# Fitting a minibinder to very short patch repair endonuclease

The surface covered by this binder combines a cluster of aromatic side chains with loops and helices rich in arginine and lysine. It belongs to very short patch repair endonuclease, a bacterial DNA repair enzyme, here from Pseudomonadota.

Target sequence: MGDRLSPEARSAHMRLITKKNTRPEIRVRKLLHALGYRFRLHRHDLPGSPDIVLPRRRTAIFVHGCFWHQHAGCRLARKPKSRLEYWLPKLERNAMRDQEIDMRLRELGWRSATIWECETRHEESLRGRLLELLS

The starting design is a helical minibinder of 66 residues: QEEEEEKEAREREAERIFNEAIIYVIEDGDEGAIERAEEEIKELVPPKEARIMREAMEELASEALQ

Structure prediction before any mutation:
Amino acid sequence: MGDRLSPEARSAHMRLITKKNTRPEIRVRKLLHALGYRFRLHRHDLPGSPDIVLPRRRTAIFVHGCFWHQHAGCRLARKPKSRLEYWLPKLERNAMRDQEIDMRLRELGWRSATIWECETRHEESLRGRLLELLS
Amino acid sequence: QEEEEEKEAREREAERIFNEAIIYVIEDGDEGAIERAEEEIKELVPPKEARIMREAMEELASEALQ
């Protein structure tokens, strides 16, 4: 009986694993590779532990969710009107951490660059953003 | 502790799902995206948080469409 619930939970887990291959940061990695850029993954020795770094350009790329990291001017970045005791601490913590990570990277001679998740949805938008950031 | 790191990882995944659902509604007109997102988020965070997230997704998508 309990074992039968495991197949359903395992199915949900497999969907999470499959969706991992369509994550915004994976879309960025694939396009960087297709464009011929050399990058490294999983630099845990840098502030923010960026998943995508271009060492020769000393650039760390962060893929940020628009709501959670408050993408300026974006329709997706508006604050909810309800449940502010839940949302405001989370949003403020993320904003403060983003600023601290950027400062620490700059102190080490690294540039941080942001790609917003909304920009990864369509390949042409992402391509344009990457060419802009890396030109 | 490892359990706190796993909790943070699940919350970040839920955040990613949250953001994509709003985009799917706004850009693609995918009216079912928020419901599907909540189902995935329930596997990652406590049910109360999943409901709070669903309420926010609905509010944000509605405001962005008007």

All structures and outcomes here come from computation, and none has been measured experimentally. Each mutant is made from the best design so far and compared with it. Replacements are always in the binder, and target residues are labelled as such.

## 1. E43M

Problem: True or false: E43M would boost the binder's affinity for the target.

Solution: False; predicted affinity stays level. Position 43, in helix 2, makes no lasting contact with the target as either glutamate or methionine, so the more hydrophobic side chain probably has nothing to grip. Elsewhere, a backbone hydrogen bond between binder A64 and target R75 disappears at no evident cost. The starting design stays.

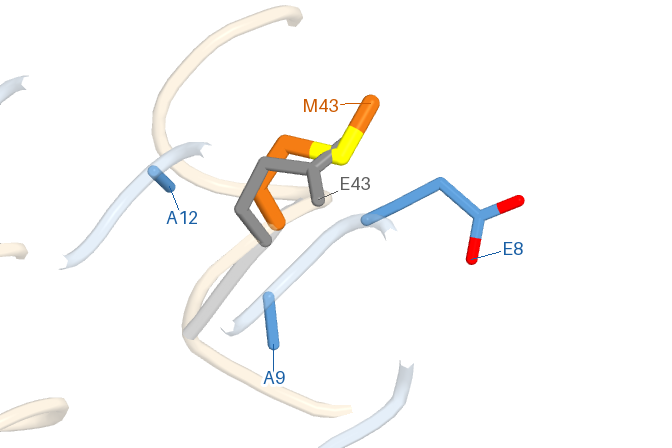
E43M near target E8, A9 and A12, with the old side chain in gray, the new one in orange and target residues in blue. The close-ups each come from a single predicted structure, whose polar contacts are dashed; the text follows the consensus of the predictions, so the two can differ.

## 2. E59D

Problem: Rank E59D against the starting design: which binds more strongly?

Solution: Neither; they look equivalent in the model. Binder E59, in helix 3, lies against target P80 and K81 and hydrogen-bonds to target S82 and the K81 backbone. Aspartate, one carbon shorter, only grazes target S82, while binder I26 gains contact with target L76. The glutamate's bonds appear dispensable, perhaps because water can replace them. E59D is not kept.

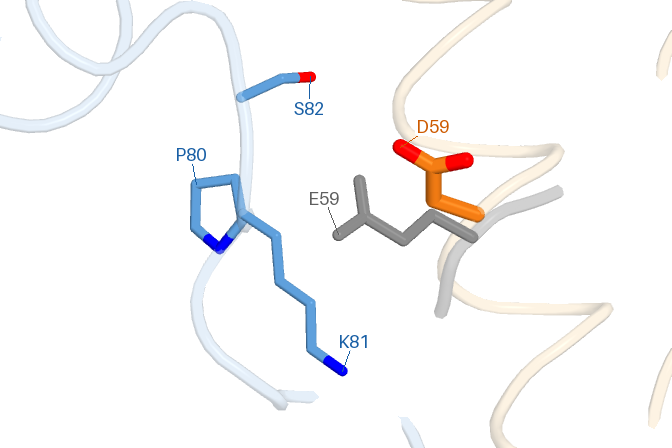
E59D beside target P80, K81 and S82.

## 3. R16Q

Problem: Does R16Q weaken or strengthen the binder's grip?

Solution: Neither; the modelled grip is essentially unchanged. Binder R16, in helix 1, rests against target R23, bringing positive charges together. Glutamine turns this into a hydrogen bond, but binder E20 now sits near target E117, both negative. One repulsion may simply be traded for another, and arginine stays.

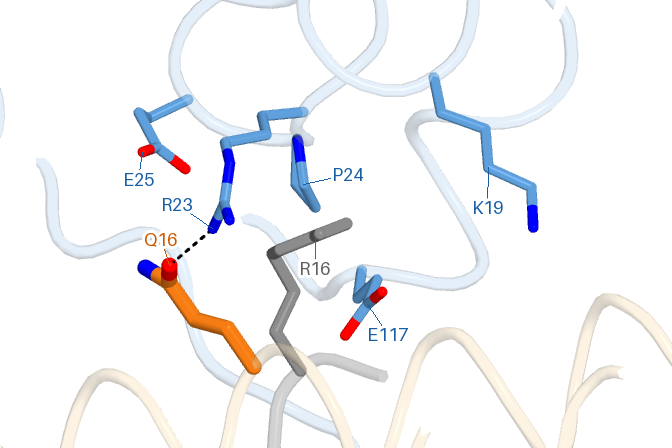
R16Q with target K19, R23, P24, E25 and E117.

## 4. E63S

Problem: What happens to affinity when E63S is introduced?

Solution: Computed affinity holds steady. Binder E63, in helix 3, forms a salt bridge with target K81. Serine gives that up and hydrogen-bonds with target R78 instead. The exchange of polar partners seems roughly even, and the mutant is set aside.

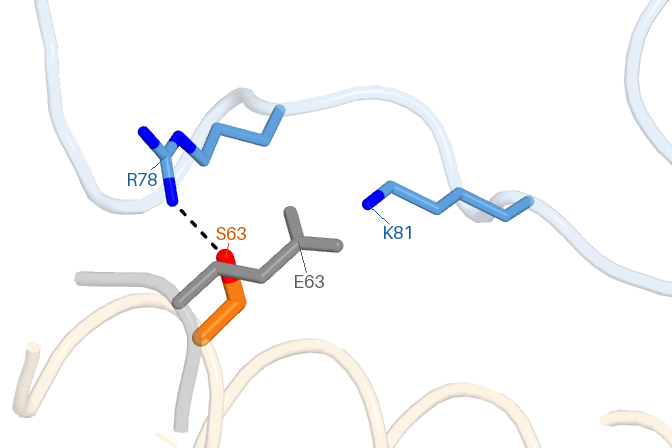
E63S with target R78 and K81.

## 5. M53D

Problem: True or false: M53D would raise affinity for the target.

Solution: False; predicted affinity drops sharply. Binder M53, in helix 3, nestles against target W68 and W87. The mutant cannot be placed reliably on the target, so its contacts are unknown. A likely explanation is that a short, charged aspartate covers the tryptophan rings poorly and is costly to strip of water. Methionine stays.

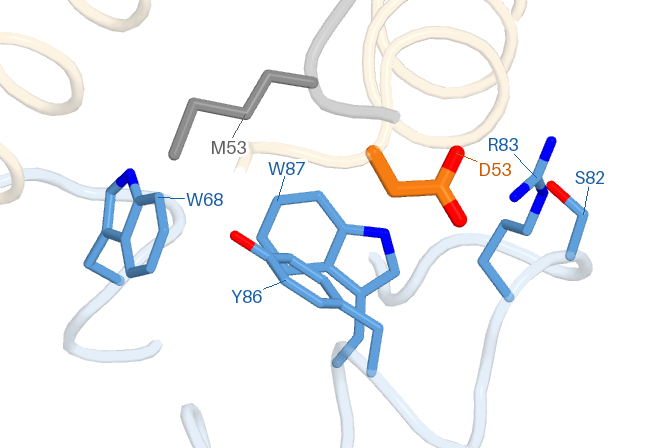
M53D laid onto the earlier design's pose, with target W68, R83, Y86 and W87.

## 6. E20V

Problem: Which binds more strongly, E20V or the best design so far?

Solution: Neither, according to the prediction. Binder E20, in helix 1, only brushes target E117, and valine finds no consistent partner. Elsewhere, binder E27 gains a salt bridge to target R75 and binder E49 a hydrogen bond to target Y86, while binder A64 loses its bond with target R75. With no net benefit, the starting design stands.

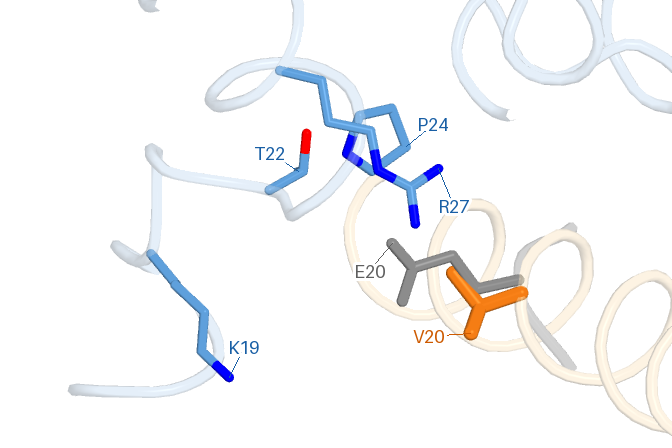
E20V near target K19, T22, P24 and R27.

## 7. L44M

Problem: Would L44M loosen or tighten the binder's hold?

Solution: Neither; the computed hold is much the same. Leucine and methionine both fail to engage the target from this helix 2 position, which probably explains why the swap matters little. Binder E20 comes near the like-charged target E117 without a noticeable penalty. Leucine is retained.

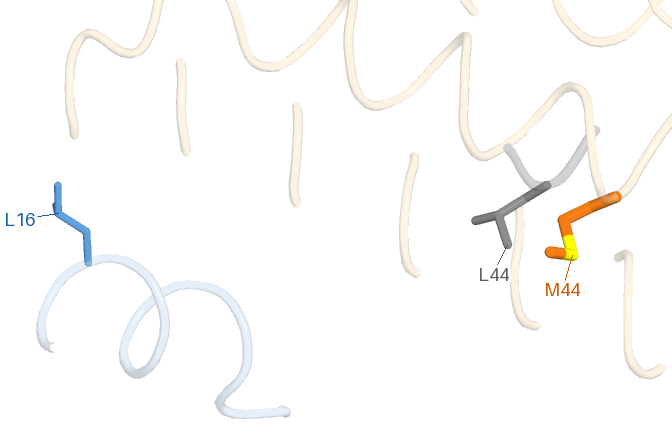
L44M with target L16.

## 8. E13Q

Problem: How does affinity respond to E13Q?

Solution: Predicted affinity rises. Binder E13, in helix 1, forms a salt bridge with target R23, whereas the neutral glutamine only skims target I17, T18 and K20. That alone hardly explains a gain, so the benefit may come from changes around it: binder E6, R16 and Y24 now meet target M14, T22 and R23, respectively. Binder R16 also escapes its charge clash with target R23, although removing that clash with R16Q brings no gain. E13Q is carried forward.

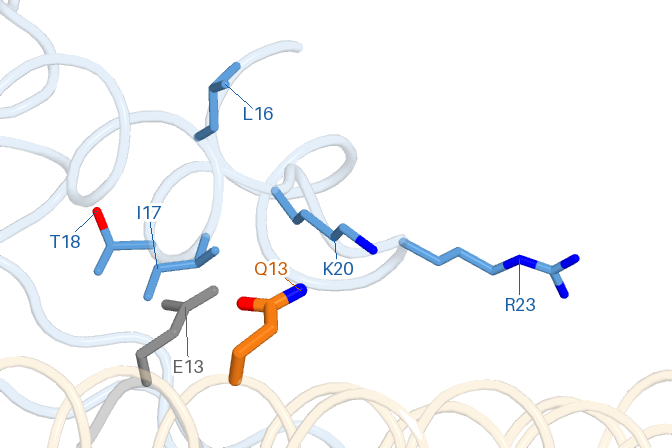
E13Q among target L16, I17, T18, K20 and R23.

## 9. E6F

Problem: True or false: adding E6F to the E13Q design would boost affinity.

Solution: False; modelled affinity stays level. Binder E6, early in helix 1, forms a salt bridge with target R10 and touches target M14. Phenylalanine lies against target R10, H13 and M14. Its broader contact may just repay the lost charge pair, and it is not adopted.

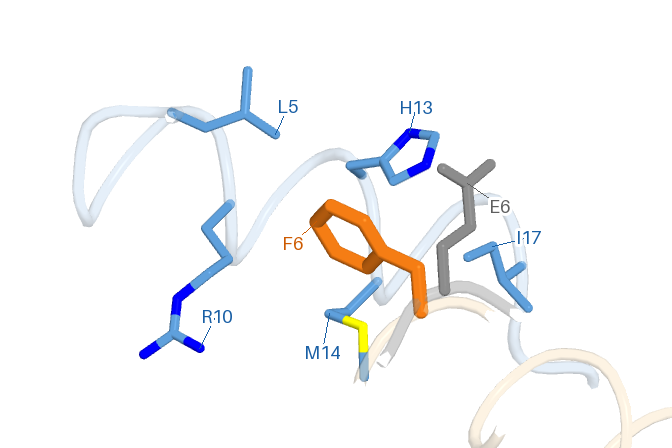
E6F with target L5, R10, H13, M14 and I17.

## 10. D28Y

Problem: Rank D28Y against the best design so far: which binds more tightly?

Solution: The best design so far is predicted to bind more tightly. Binder D28, in helix 1, forms a salt bridge with target R23. Tyrosine instead hydrogen-bonds to target R121, and the binder shifts. Binder Y24 moves from target R23 to N21, while binder E6 and R16 lose target M14 and T22. The negative charge may help hold the arrangement that comes with E13Q, and aspartate stays.

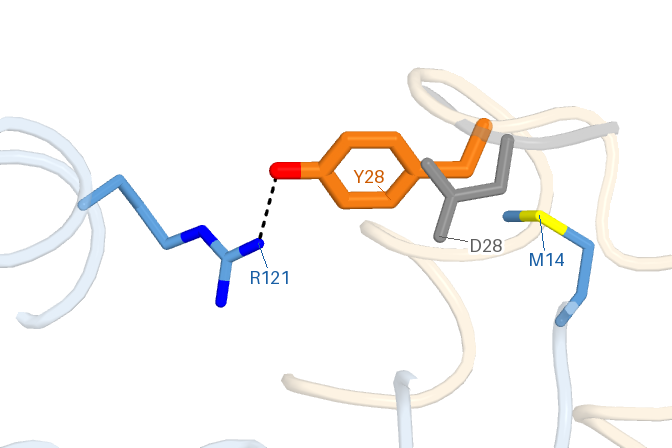
D28Y with target M14 and R121, the old binder laid onto the new pose.

## 11. A56M

Problem: Does A56M weaken or strengthen the grip on the target?

Solution: It strengthens the predicted grip. Binder A56, in helix 3, touches target P80 and W87. Methionine keeps both and also reaches target F67, suggesting that its long, flexible side chain fills hydrophobic space that alanine leaves open.

Other contacts adjust too. Binder L60 gains target L76, and binder E63 forms a salt bridge with target R78, while binder F18 and M53 lose target W87 and binder E59 loses target P80. A56M joins E13Q in the best design so far.

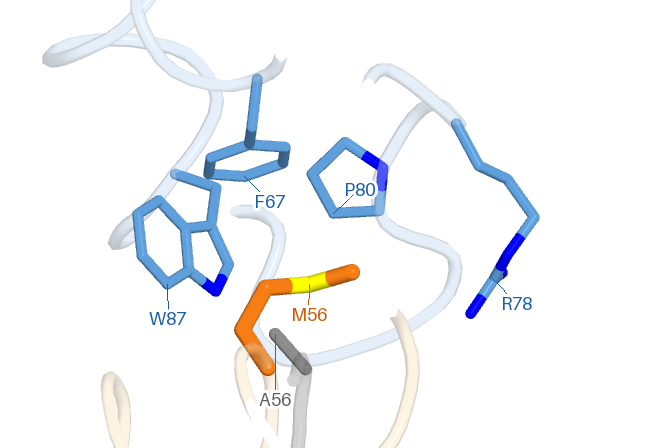
A56M with target F67, R78, P80 and W87.

## 12. I26L

Problem: What happens to affinity when I26L enters the E13Q/A56M design?

Solution: It holds steady in the model. Binder I26, in helix 1, leans on target L76. Leucine preserves that hydrophobic contact and also reaches target R121, without evident benefit. Either shape seems to fit, and isoleucine stays.

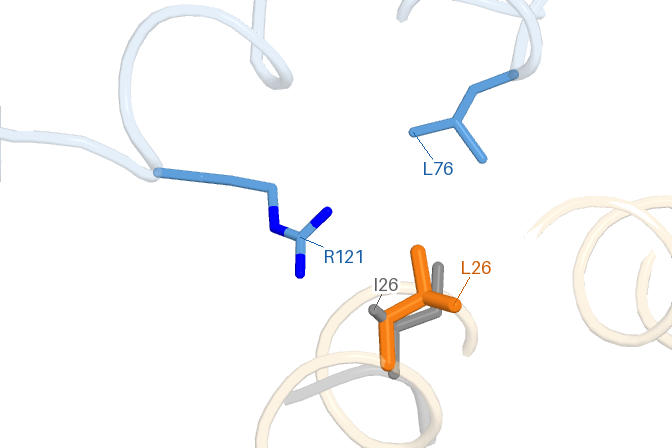
I26L beside target L76 and R121.

## 13. E63Y

Problem: True or false: E63Y would improve affinity.

Solution: False; computed affinity is level. In this design, binder E63 lies along target R78, forms a salt bridge with it and has a backbone hydrogen bond with target R75. Tyrosine keeps the backbone bond, rests against both arginines and hydrogen-bonds to target R78. Together with E63S, this suggests that a hydroxyl side chain can stand in for the charge here. E63Y is not kept.

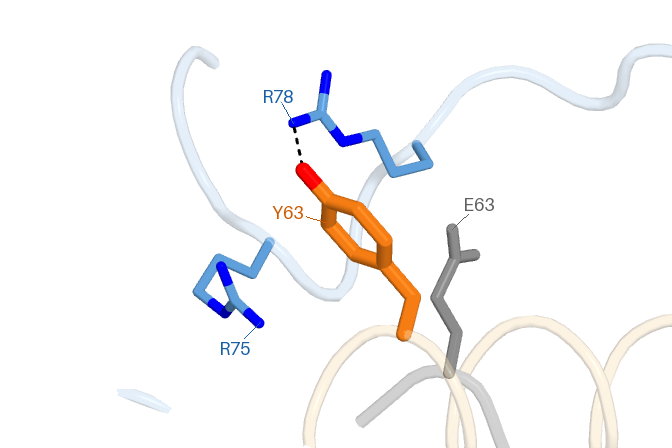
E63Y with target R75 and R78.

## 14. E15N

Problem: Which holds the target more strongly, E15N or the best design so far?

Solution: The best design so far has the stronger predicted hold. Binder E15, in helix 1, lies against target W68 and hydrogen-bonds to target N94. Asparagine keeps the tryptophan contact but loses the bond. Among other changes, binder Q13 loses target I17, and binder N19 moves from target E117 to G65. Glutamate's reach, its charge or both probably matter, and it stays.

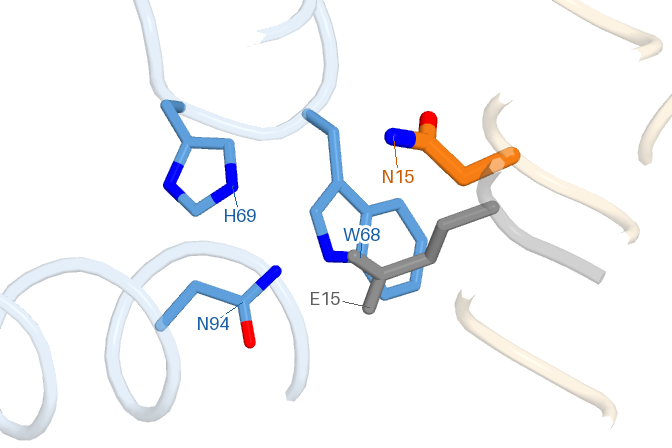
E15N with target W68, H69 and N94.

## 15. I52Q

Problem: Should I52Q be expected to weaken or strengthen binding?

Solution: It is predicted to weaken binding greatly. Binder I52, in helix 3, sits against target R83, Y86 and W87. Glutamine loses the tryptophan, the binder shifts, and the salt bridge between binder E11 and target R93 breaks. New contacts with target E117 and R121 do not compensate. A polar amide seems a poor substitute for a branched hydrocarbon beside these rings. Isoleucine is retained.

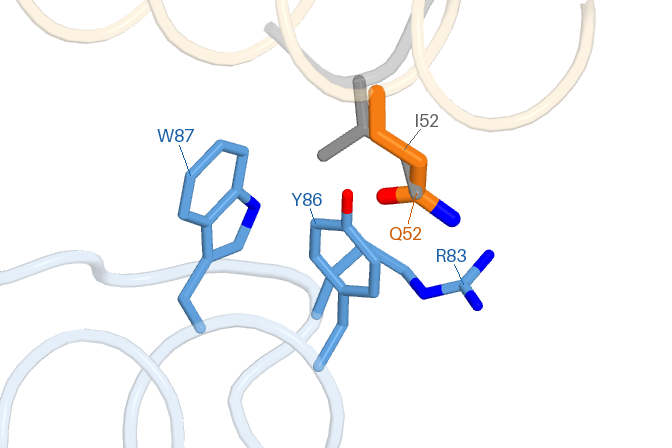
I52Q with target R83, Y86 and W87.

## 16. E49D

Problem: What does E49D do to affinity?

Solution: Predicted affinity holds steady. Binder E49, in helix 3, touches target Y86 and hydrogen-bonds to it. The shorter aspartate keeps the contact without the bond, which suggests that the bond contributes little. Binder E11 also loses its salt bridge to target R93, so that loss alone is unlikely to explain I52Q. E49D is set aside.

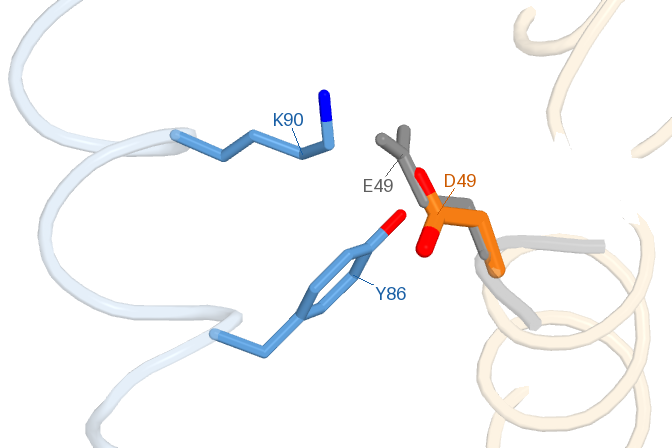
E49D near target Y86 and K90.

## 17. K48F

Problem: True or false: K48F would increase affinity for the target.

Solution: False; modelled affinity stays about the same. Although position 48 belongs to helix 3, neither lysine nor phenylalanine makes sustained contact with the target. An aromatic ring presumably helps only where it has a surface to meet. Lysine stays.

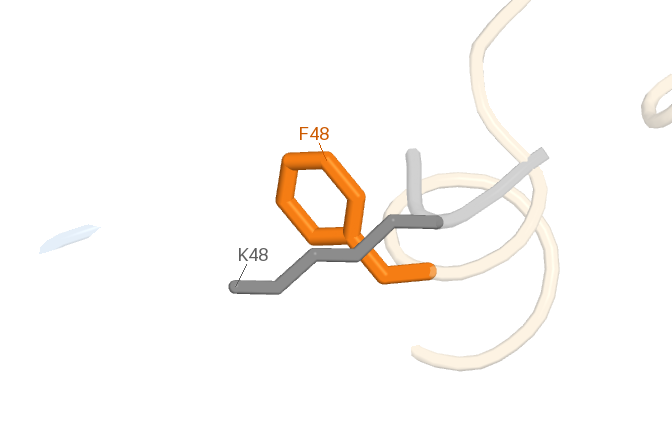
K48F, with no target residue close enough to be drawn.

## 18. E43H

Problem: Rank E43H against the best design so far: which is the stronger binder?

Solution: Neither; they are predicted to be equivalent. Histidine, like glutamate and methionine, finds no stable target partner from this helix 2 position. Binder E2 gains a salt bridge to target R10 without changing the outcome, and the replacement is not kept.

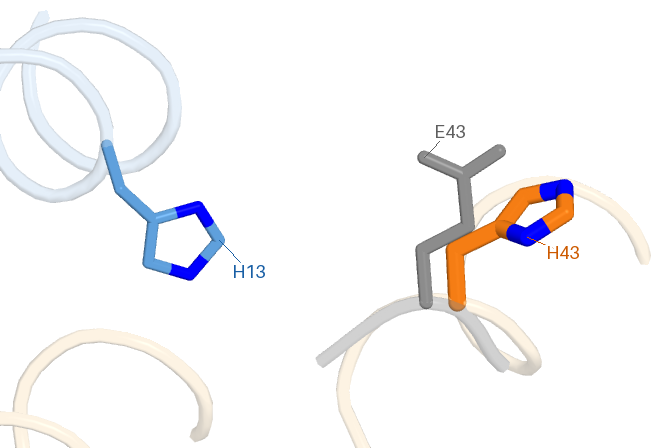
E43H with target H13.

## What this target wants from a binder

The best design overall is E13Q/A56M, which is predicted to bind far better than the starting design.

Final sequence: QEEEEEKEARERQAERIFNEAIIYVIEDGDEGAIERAEEEIKELVPPKEARIMREMMEELASEALQ

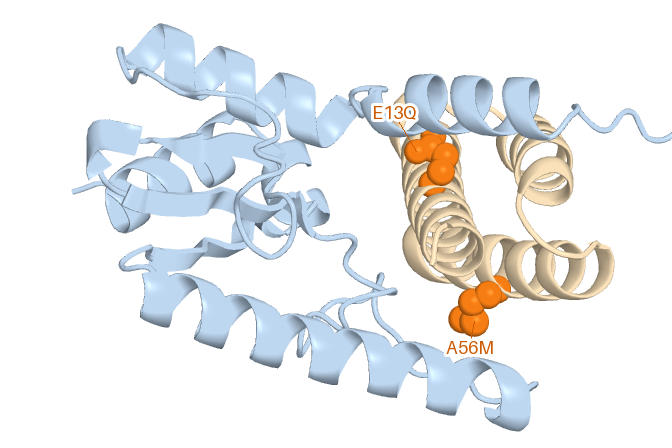
The whole final complex, with the target in pale blue, the binder in pale orange and the E13Q/A56M side chains as orange spheres.

The predictions favor a hydrophobic face against target F67, W68, Y86 and W87. Binder I52, M53, M56 and L60 supply it from helix 3, joined by F18 from helix 1, although F18 and L60 are judged on contacts alone. Methionine suits position 56 better than alanine does.

Along helix 1, the predictions favor particular polar side chains: neutral glutamine at 13, glutamate at 15 to reach target N94, and aspartate at 28 to pair with target R23. Salt bridges have to be judged individually, since giving one up accompanies a gain at 13 and a loss at 28.

Binder positions 6, 16, 20, 26, 49, 59 and 63 tolerate the replacements tried without benefiting, as do 43, 44 and 48, which lack lasting target contact. The predictions argue against asparagine at 15, tyrosine at 28 and, above all, polar or charged side chains such as glutamine at 52 and aspartate at 53, where the binder meets the target's aromatic rings.